# Mutating a minibinder against a DUF1579 domain-containing protein

Target, a DUF1579 domain-containing protein: MATNNISEPENDDALTSQNSSKPDPAMARLNVFVGKWNTEGVIKASPSGPADQLKAIDTYEWLPGGHFLIHHVDGHMGKEEVKAIEIIGYDASSQKYTTHSYDNQGNFSAYQANLIDRAWTILGKSERFTGMFSEDSNTLTGSWELSNDGKKWVHWMDIKLTKVI

Starting minibinder: MSERVREIAEPQLKELAEENRELHYAALEEFERTGSANTPEIRRAAAELGWLQGWLLRKLIRKIEE

Computed backbone of the complex, before any changes:
Amino acid sequence: MATNNISEPENDDALTSQNSSKPDPAMARLNVFVGKWNTEGVIKASPSGPADQLKAIDTYEWLPGGHFLIHHVDGHMGKEEVKAIEIIGYDASSQKYTTHSYDNQGNFSAYQANLIDRAWTILGKSERFTGMFSEDSNTLTGSWELSNDGKKWVHWMDIKLTKVI
Amino acid sequence: MSERVREIAEPQLKELAEENRELHYAALEEFERTGSANTPEIRRAAAELGWLQGWLLRKLIRKIEE
């Protein structure tokens, strides 16, 4: 990677490498997530299946360095266990958060997300989340929607996270 | 794909865009061929669909097993 450390030869402050390791300032905005949350979801009946519920504990913590936020999921969707890890970072060129998830069924996914004021949104190819943090940041309430064609979005699950500590 | 599997899956499949429908077909045919919901092929289809859609695909496969 000799090309992009170019600025360091032109800079008398050769010790700036520690500053270049600082996380994007946008990551600090995700401090609102840090902690443990009790999660409840209500899944609507649809052609994909009957009504159901999600119950989980969601935990967010910083990976040392502050470049990534680590999200752990431990719960059940109906009778089926859900255990997952989601890694959240930031891509300055697109000005979006990035998410990568891995779960107990061997699934993996990548999404883009954004936080504008108190609105948290996650967008995938045929799935999206829209939600709002409460003013005291102790709840996140929102919905997952599914799309069959990328144009029409059908409500699938209401979800509420309530901060425990 | 067998008639029974098609009838069980059709409510979900008929509302899908073609790309997602093809991923479902590939996974269901692999499941019928192997008897397994956890082959590399099915994991790849689920990942391409997205986490929620992949979860629903696996739930559909379990319904077919019943």

All structures and binding outcomes here were predicted by computation, not measured in an experiment.

## Round 1: Trp51 to Arg

The binder's Trp51, in helix 4, was mutated to Arg. It had rested against target Met77 and Val82 and hydrogen-bonded to target Asp103, while its backbone bonded to target Ser109, Tyr111 and Glu127. The mutation was predicted to weaken binding relative to the starting baseline. No reliable complex emerged, perhaps because a flexible, charged side chain could not replace the broad indole ring.

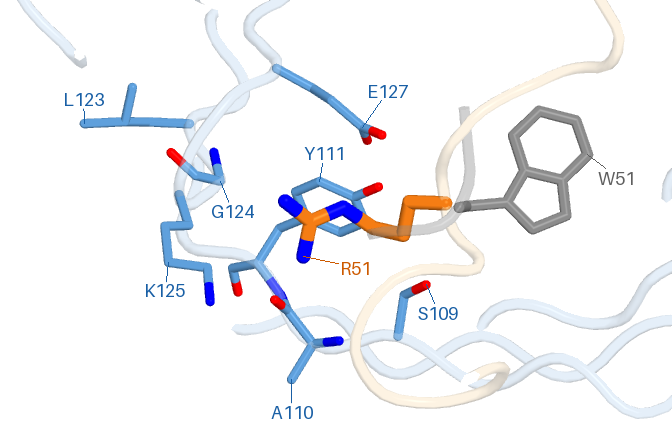
Trp51 to Arg is overlaid on the baseline pose near target Ser109, Tyr111 and Glu127, with the old side chain gray, the new one orange and target residues blue. In every panel, a dashed line is a polar contact in that particular model; some don't hold up in repeat predictions, and the text doesn't count them.

## Round 2: Leu52 to Arg

Arg replaced the binder's neighboring Leu52, which had nestled among target Glu127, Trp144, Leu146 and Trp156, its backbone hydrogen-bonded to that glutamate. This was expected to hurt. The binder could not be placed with confidence, but burying a charge in this largely hydrophobic patch was probably costly.

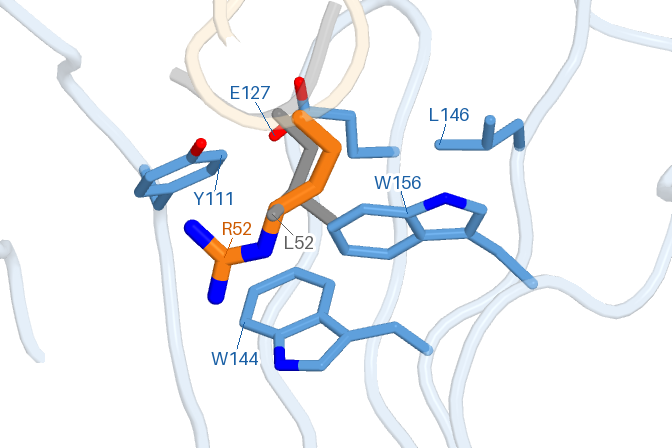
Leu52 to Arg is shown with target Trp144, Leu146 and Trp156.

## Round 3: Arg62 to Val

Farther along helix 4, Arg62, which formed a salt bridge with target Glu80, became Val. Predicted binding weakened, and the pose was uncertain. Valine could not supply the ion pair, and its branched side chain may also have suited the helix less well.

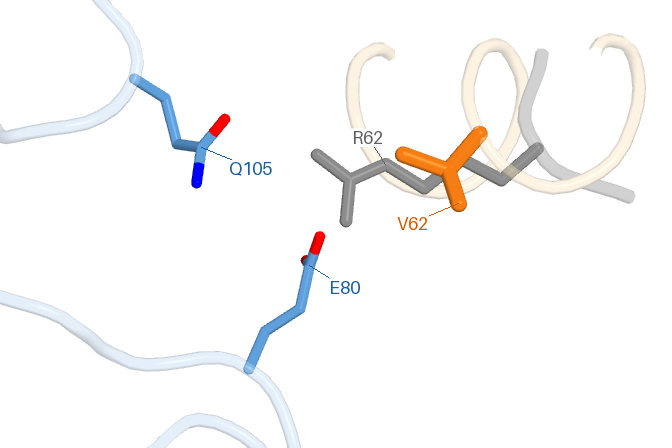
Arg62 to Val appears beside target Glu80 and Gln105.

## Round 4: Glu19 to Met

In binder helix 2, Met replaced Glu19, the salt-bridge partner of target Lys125. The change was predicted to weaken binding. Although no dependable structure resulted, the loss of charge pairing offered a plausible explanation.

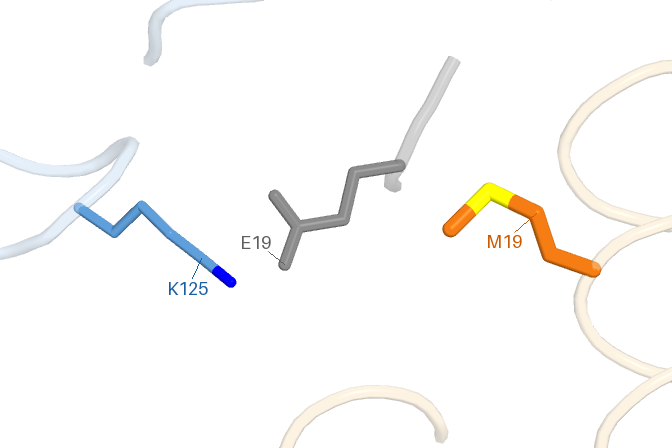
Glu19 to Met is overlaid on the baseline pose beside target Lys125.

## Round 5: Leu52 to Ser

Leu52 to Ser put a small polar residue where the binder had touched target Glu127, Trp144, Leu146 and Trp156. The mutation was expected to hurt, and its contacts remained unresolved. Together with the arginine result, this suggested that the patch needed a nonpolar partner.

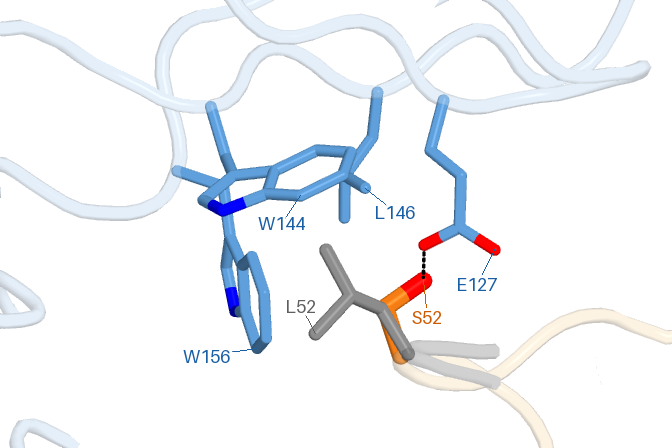
Leu52 to Ser is shown among target Glu127, Trp144, Leu146 and Trp156.

## Round 6: Arg58 to His

His replaced Arg58 of helix 4, which had lain against target Gln105 and hydrogen-bonded to its backbone and to target Asn107. Weaker binding was predicted, with no convincing placement of the binder. Histidine, shorter and mostly neutral, may have lacked the necessary reach or charge.

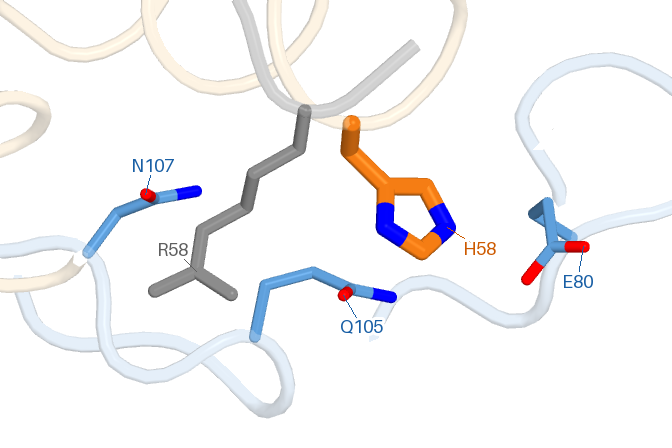
Arg58 to His appears with target Glu80, Gln105 and Asn107.

## Round 7: Gln12 to Leu and Gln53 to Ile

Gln12 in binder helix 1 became Leu, and Gln53 in helix 4 became Ile. The former had touched target Ser48, while the latter had leaned on target Glu127 and made a backbone hydrogen bond to it. The pair was expected to hurt. Nonpolar groups may have suited these polar surroundings poorly, but the pose was unreliable and neither mutation was tested alone.

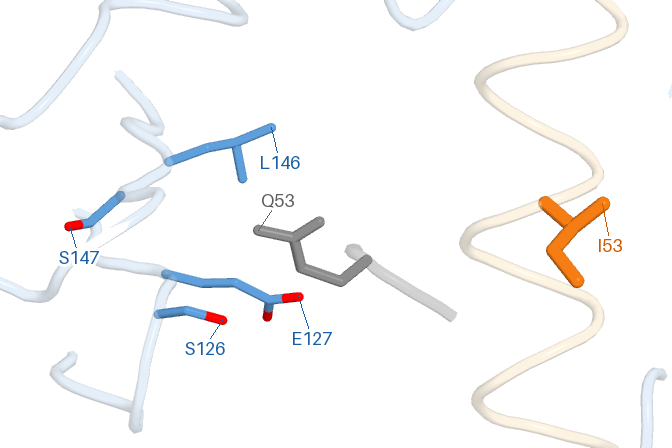
Gln53 to Ile is overlaid on the baseline pose near target Ser126, Glu127 and Leu146.

## Round 8: Arg58 to Lys and Arg62 to Lys

Lysines replaced the binder's Arg58, which had contacted target Gln105 and Asn107, and Arg62, which had paired with target Glu80. Together they were predicted to weaken binding, and no clear pose emerged. Since charge was preserved, arginine's reach or hydrogen-bonding geometry probably mattered at one or both positions.

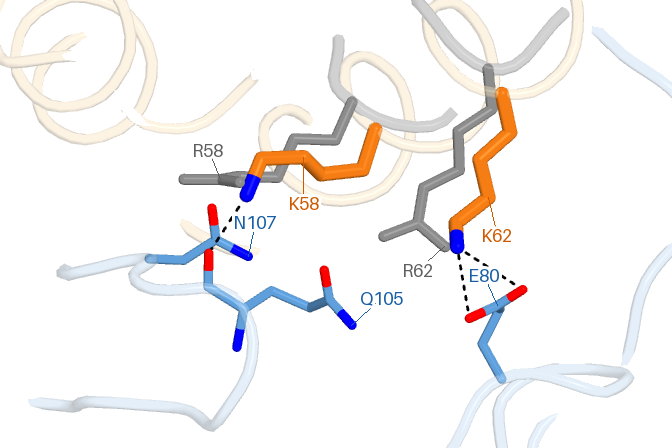
Arg58 to Lys and Arg62 to Lys are shown with target Glu80, Gln105 and Asn107.

## Round 9: Gln12 to Thr

The binder's Gln12, lying against target Ser48, was mutated to Thr. Predicted binding was essentially unchanged, and the baseline was kept. Threonine preserved the contact, suggesting that glutamine's length was unnecessary. Elsewhere, gains and losses may have balanced: binder Gln53 gained a hydrogen bond to target Ser126, for example, while binder Arg43 lost touch with target Gly106.

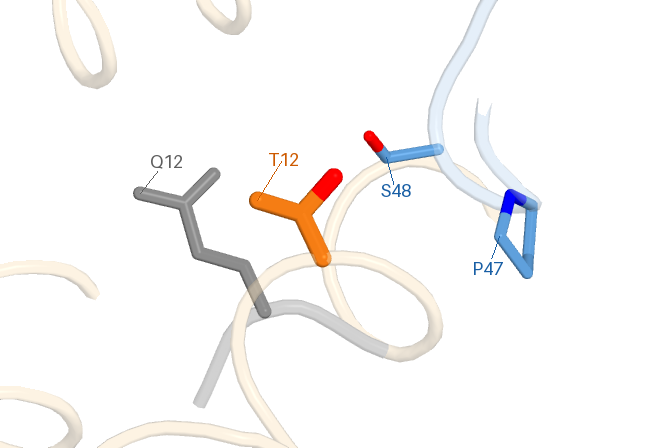
Gln12 to Thr appears beside target Pro47 and Ser48.

## Round 10: Trp55 to Arg and Leu56 to Thr

In helix 4, Trp55 to Arg was combined with Leu56 to Thr. The tryptophan had touched target Met77, and the leucine target Ser48 and Trp156. The combination was expected to hurt and gave no trustworthy complex. Lost hydrophobic packing was a possible cause, although the two effects could not be separated.

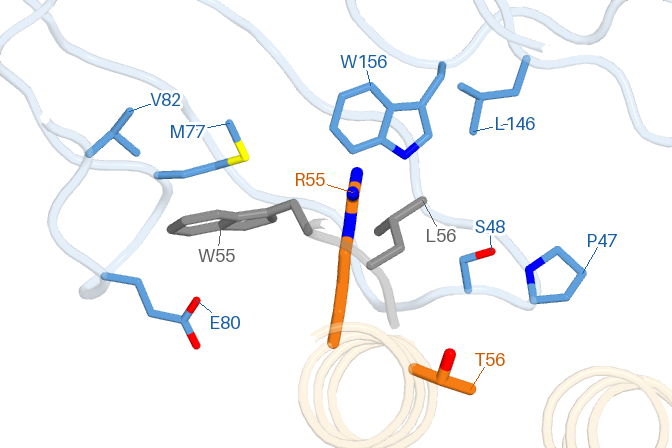
Trp55 to Arg and Leu56 to Thr are overlaid on the baseline pose near target Ser48, Met77 and Trp156.

## Round 11: Glu15 to Arg and Ala46 to Asp

Arg replaced Glu15 in helix 1, whose backbone had hydrogen-bonded to target Asn148, and Asp replaced Ala46 in helix 3, which had only grazed target Asn107. These mutations were predicted to weaken binding. The pose was uncertain, so contacts could not identify the cause. Either altered charge or aspartate's poor helix propensity might have contributed.

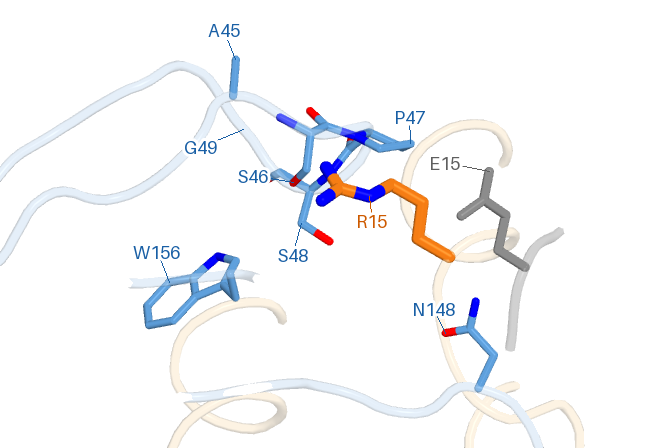
Glu15 to Arg is overlaid on the baseline pose near target Pro47, Ser48 and Asn148.

## Round 12: Arg58 to Pro

The binder's Arg58, a hydrogen-bond partner of target Gln105 and Asn107, became Pro. This was expected to hurt, and the binder found no well-defined position. As with histidine, arginine's polar contacts were presumably lost, and proline may also have distorted helix 4.

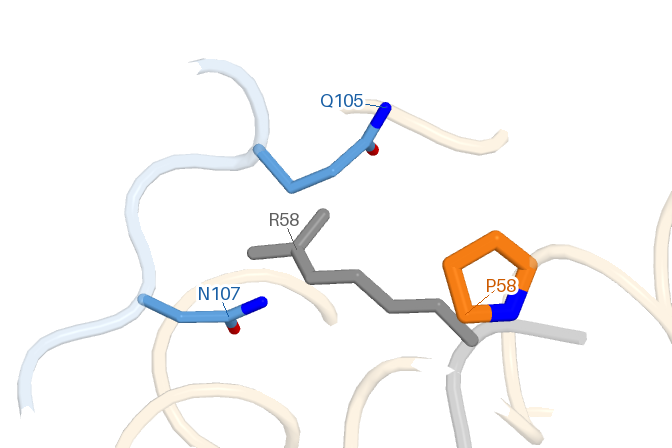
Arg58 to Pro is shown with target Gln105 and Asn107.

## Round 13: Leu52 to Val and Leu56 to Phe

Leu52 to Val and Leu56 to Phe resized two binder residues that both touched target Trp156. Little change in binding was predicted, so the baseline stood. Val52 kept its predecessor's contacts except that with target Trp144, and Phe56 still met target Ser48 and Trp156. The patch apparently tolerated this redistribution of nonpolar bulk.

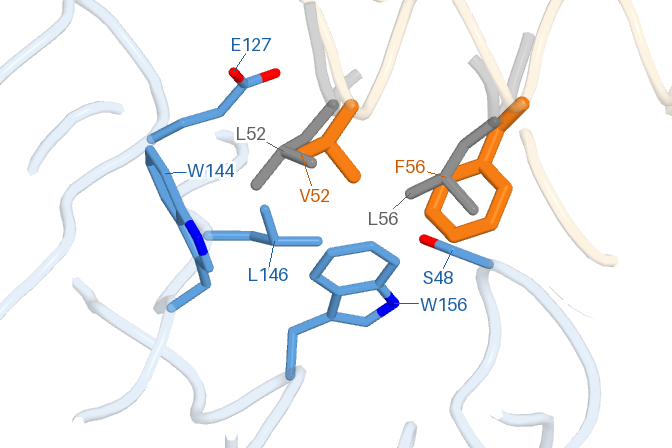
Leu52 to Val and Leu56 to Phe appear with target Ser48, Trp144, Leu146 and Trp156.

## Round 14: Glu15 to Leu

Leu replaced the binder's Glu15, which had engaged target Asn148 through its backbone. The mutation was predicted to strengthen binding and entered the baseline.

Leu15 settled against target Pro47, whose nonpolar ring probably suited leucine better than a charged side chain. Binder Trp51 gained packing against target Tyr111 and Trp144 while losing contact with target Val82 and its hydrogen bond to target Asp103, so wider adjustments may have contributed.

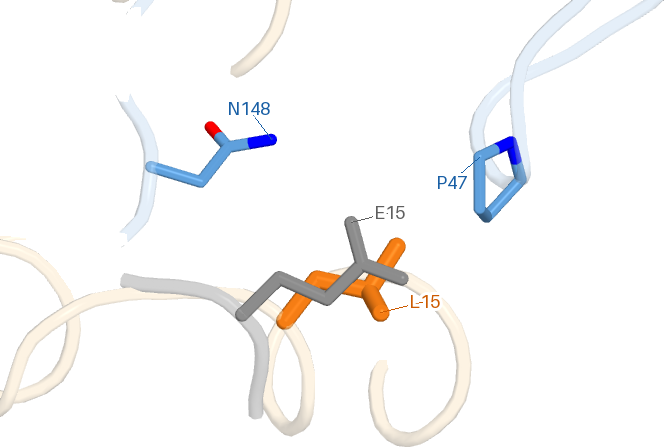
Glu15 to Leu is shown beside target Pro47 and Asn148.

## Round 15: Arg58 to Glu

The binder's Arg58, which in the new baseline formed a salt bridge with target Glu80, was mutated to Glu. The reversal was predicted to weaken binding greatly. No credible pose remained, probably because attraction to the target's carboxylate had become repulsion.

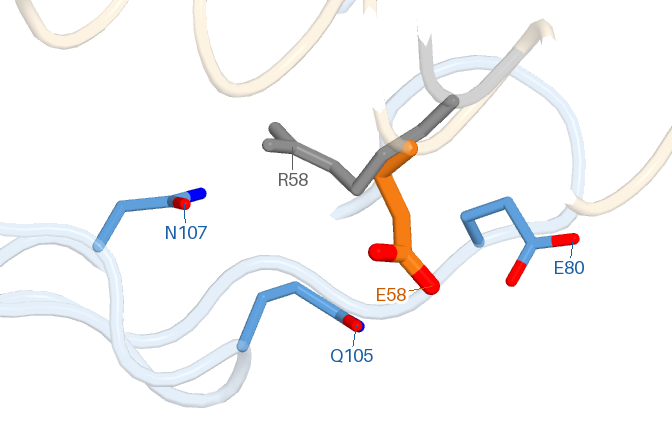
Arg58 to Glu appears with target Glu80, Gln105 and Asn107.

## Round 16: Leu15 to Tyr

Tyr replaced the binder's Leu15, which had rested on target Pro47. This was expected to hurt, so leucine stayed. Tyr15 still touched the proline and made a backbone hydrogen bond to target Asn148, but binder Lys59 and Lys63 lost their hydrogen bonds to the backbone of target Pro50 and Pro47, respectively. The larger ring may have disturbed the fit along that loop.

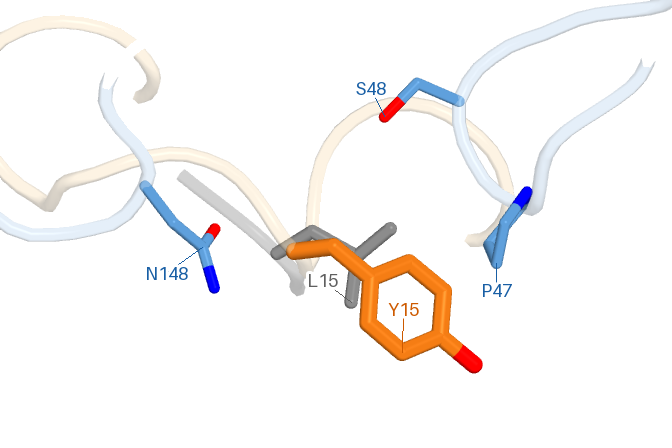
Leu15 to Tyr is shown with target Pro47, Ser48 and Asn148.

## Round 17: Ala47 to Ser and Trp55 to Tyr

Ala47 in helix 3 became Ser, and Trp55 in helix 4 became Tyr. In the baseline, the alanine only brushed target Phe108, while the tryptophan contacted target Ile43, Met77, Glu80 and Trp156 and hydrogen-bonded to the methionine's backbone. The pair was expected to help, and both were carried forward.

Ser47 lay against target Phe108 and hydrogen-bonded to its backbone. Tyr55 stayed against target Met77 and Trp156 and added a hydrogen bond to target Asp52. Each new hydroxyl thus found a partner, a plausible source of the gain, although neither mutation could be credited alone.

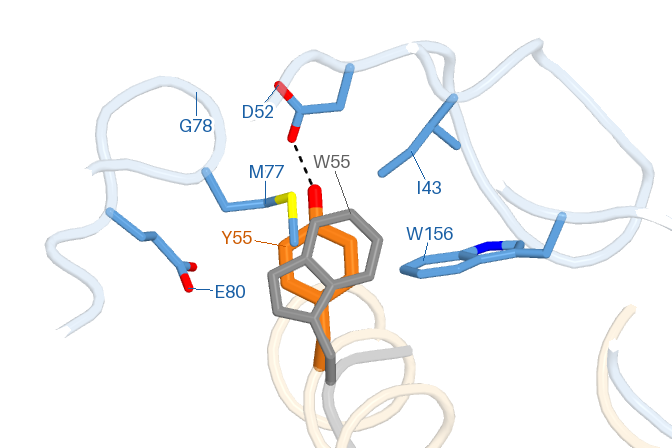
Trp55 to Tyr appears among target Ile43, Asp52, Met77 and Trp156.

## Round 18: Leu56 to Glu

Glu replaced the binder's Leu56, which had sat against target Ser48 and Trp156. This was predicted to strengthen binding greatly, and the variant became the baseline.

Glu56 retained packing against target Trp156, hydrogen-bonded to that residue and to target Ser46, and made a backbone hydrogen bond to target Ser48. Its methylene groups probably preserved some of leucine's nonpolar contact, while its carboxylate accepted hydrogen bonds that leucine's side chain could not. Binder Leu15, Leu16 and Gln53 also gained contacts with target Asn148.

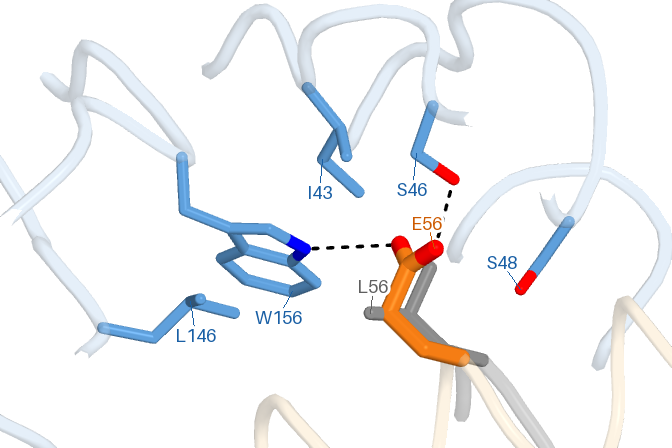
Leu56 to Glu is shown with target Ser46, Ser48 and Trp156.

## The final design and the target's preferences

The best design combined Glu15 to Leu, Ala47 to Ser, Trp55 to Tyr and Leu56 to Glu. It was predicted to bind far more strongly than the starting minibinder, with a confidently modelled interface.

Final sequence: MSERVREIAEPQLKLLAEENRELHYAALEEFERTGSANTPEIRRAASELGWLQGYELRKLIRKIEE

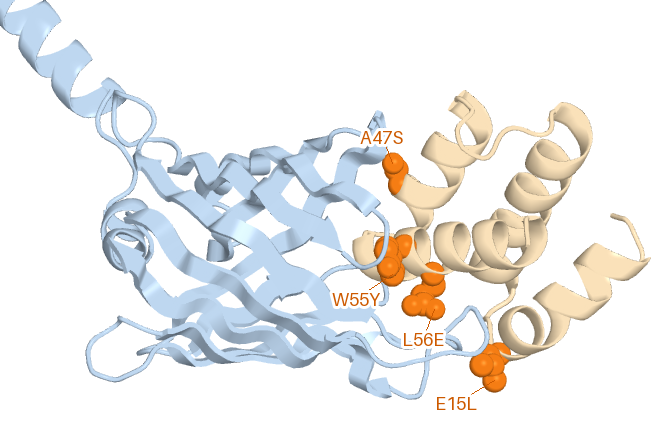
The final complex is shown with the target pale blue, the binder pale orange and the mutated side chains as orange spheres.

The predictions favored an interface carried by binder helix 4, with Trp51, a nonpolar residue at 52 and an aromatic one at 55 covering target Met77, Trp144, Leu146 and Trp156. Around this core they favored matched polar groups, above all Glu56 for target Ser46 and Trp156. Arg58 and Arg62 suited target Glu80, Glu19 suited target Lys125, and the jointly tested Ser47 and Tyr55 offered hydroxyls to the target's Phe108 backbone and Asp52. At binder position 15, a medium-sized aliphatic side chain suited target Pro47.

The predictions argued against Arg at binder position 51, Arg or Ser at 52, Tyr at 15, removal of the salt bridges at 19 or 62, and lysines at both 58 and 62. Every replacement tried alone for Arg58 was expected to hurt, and a negative charge there most of all.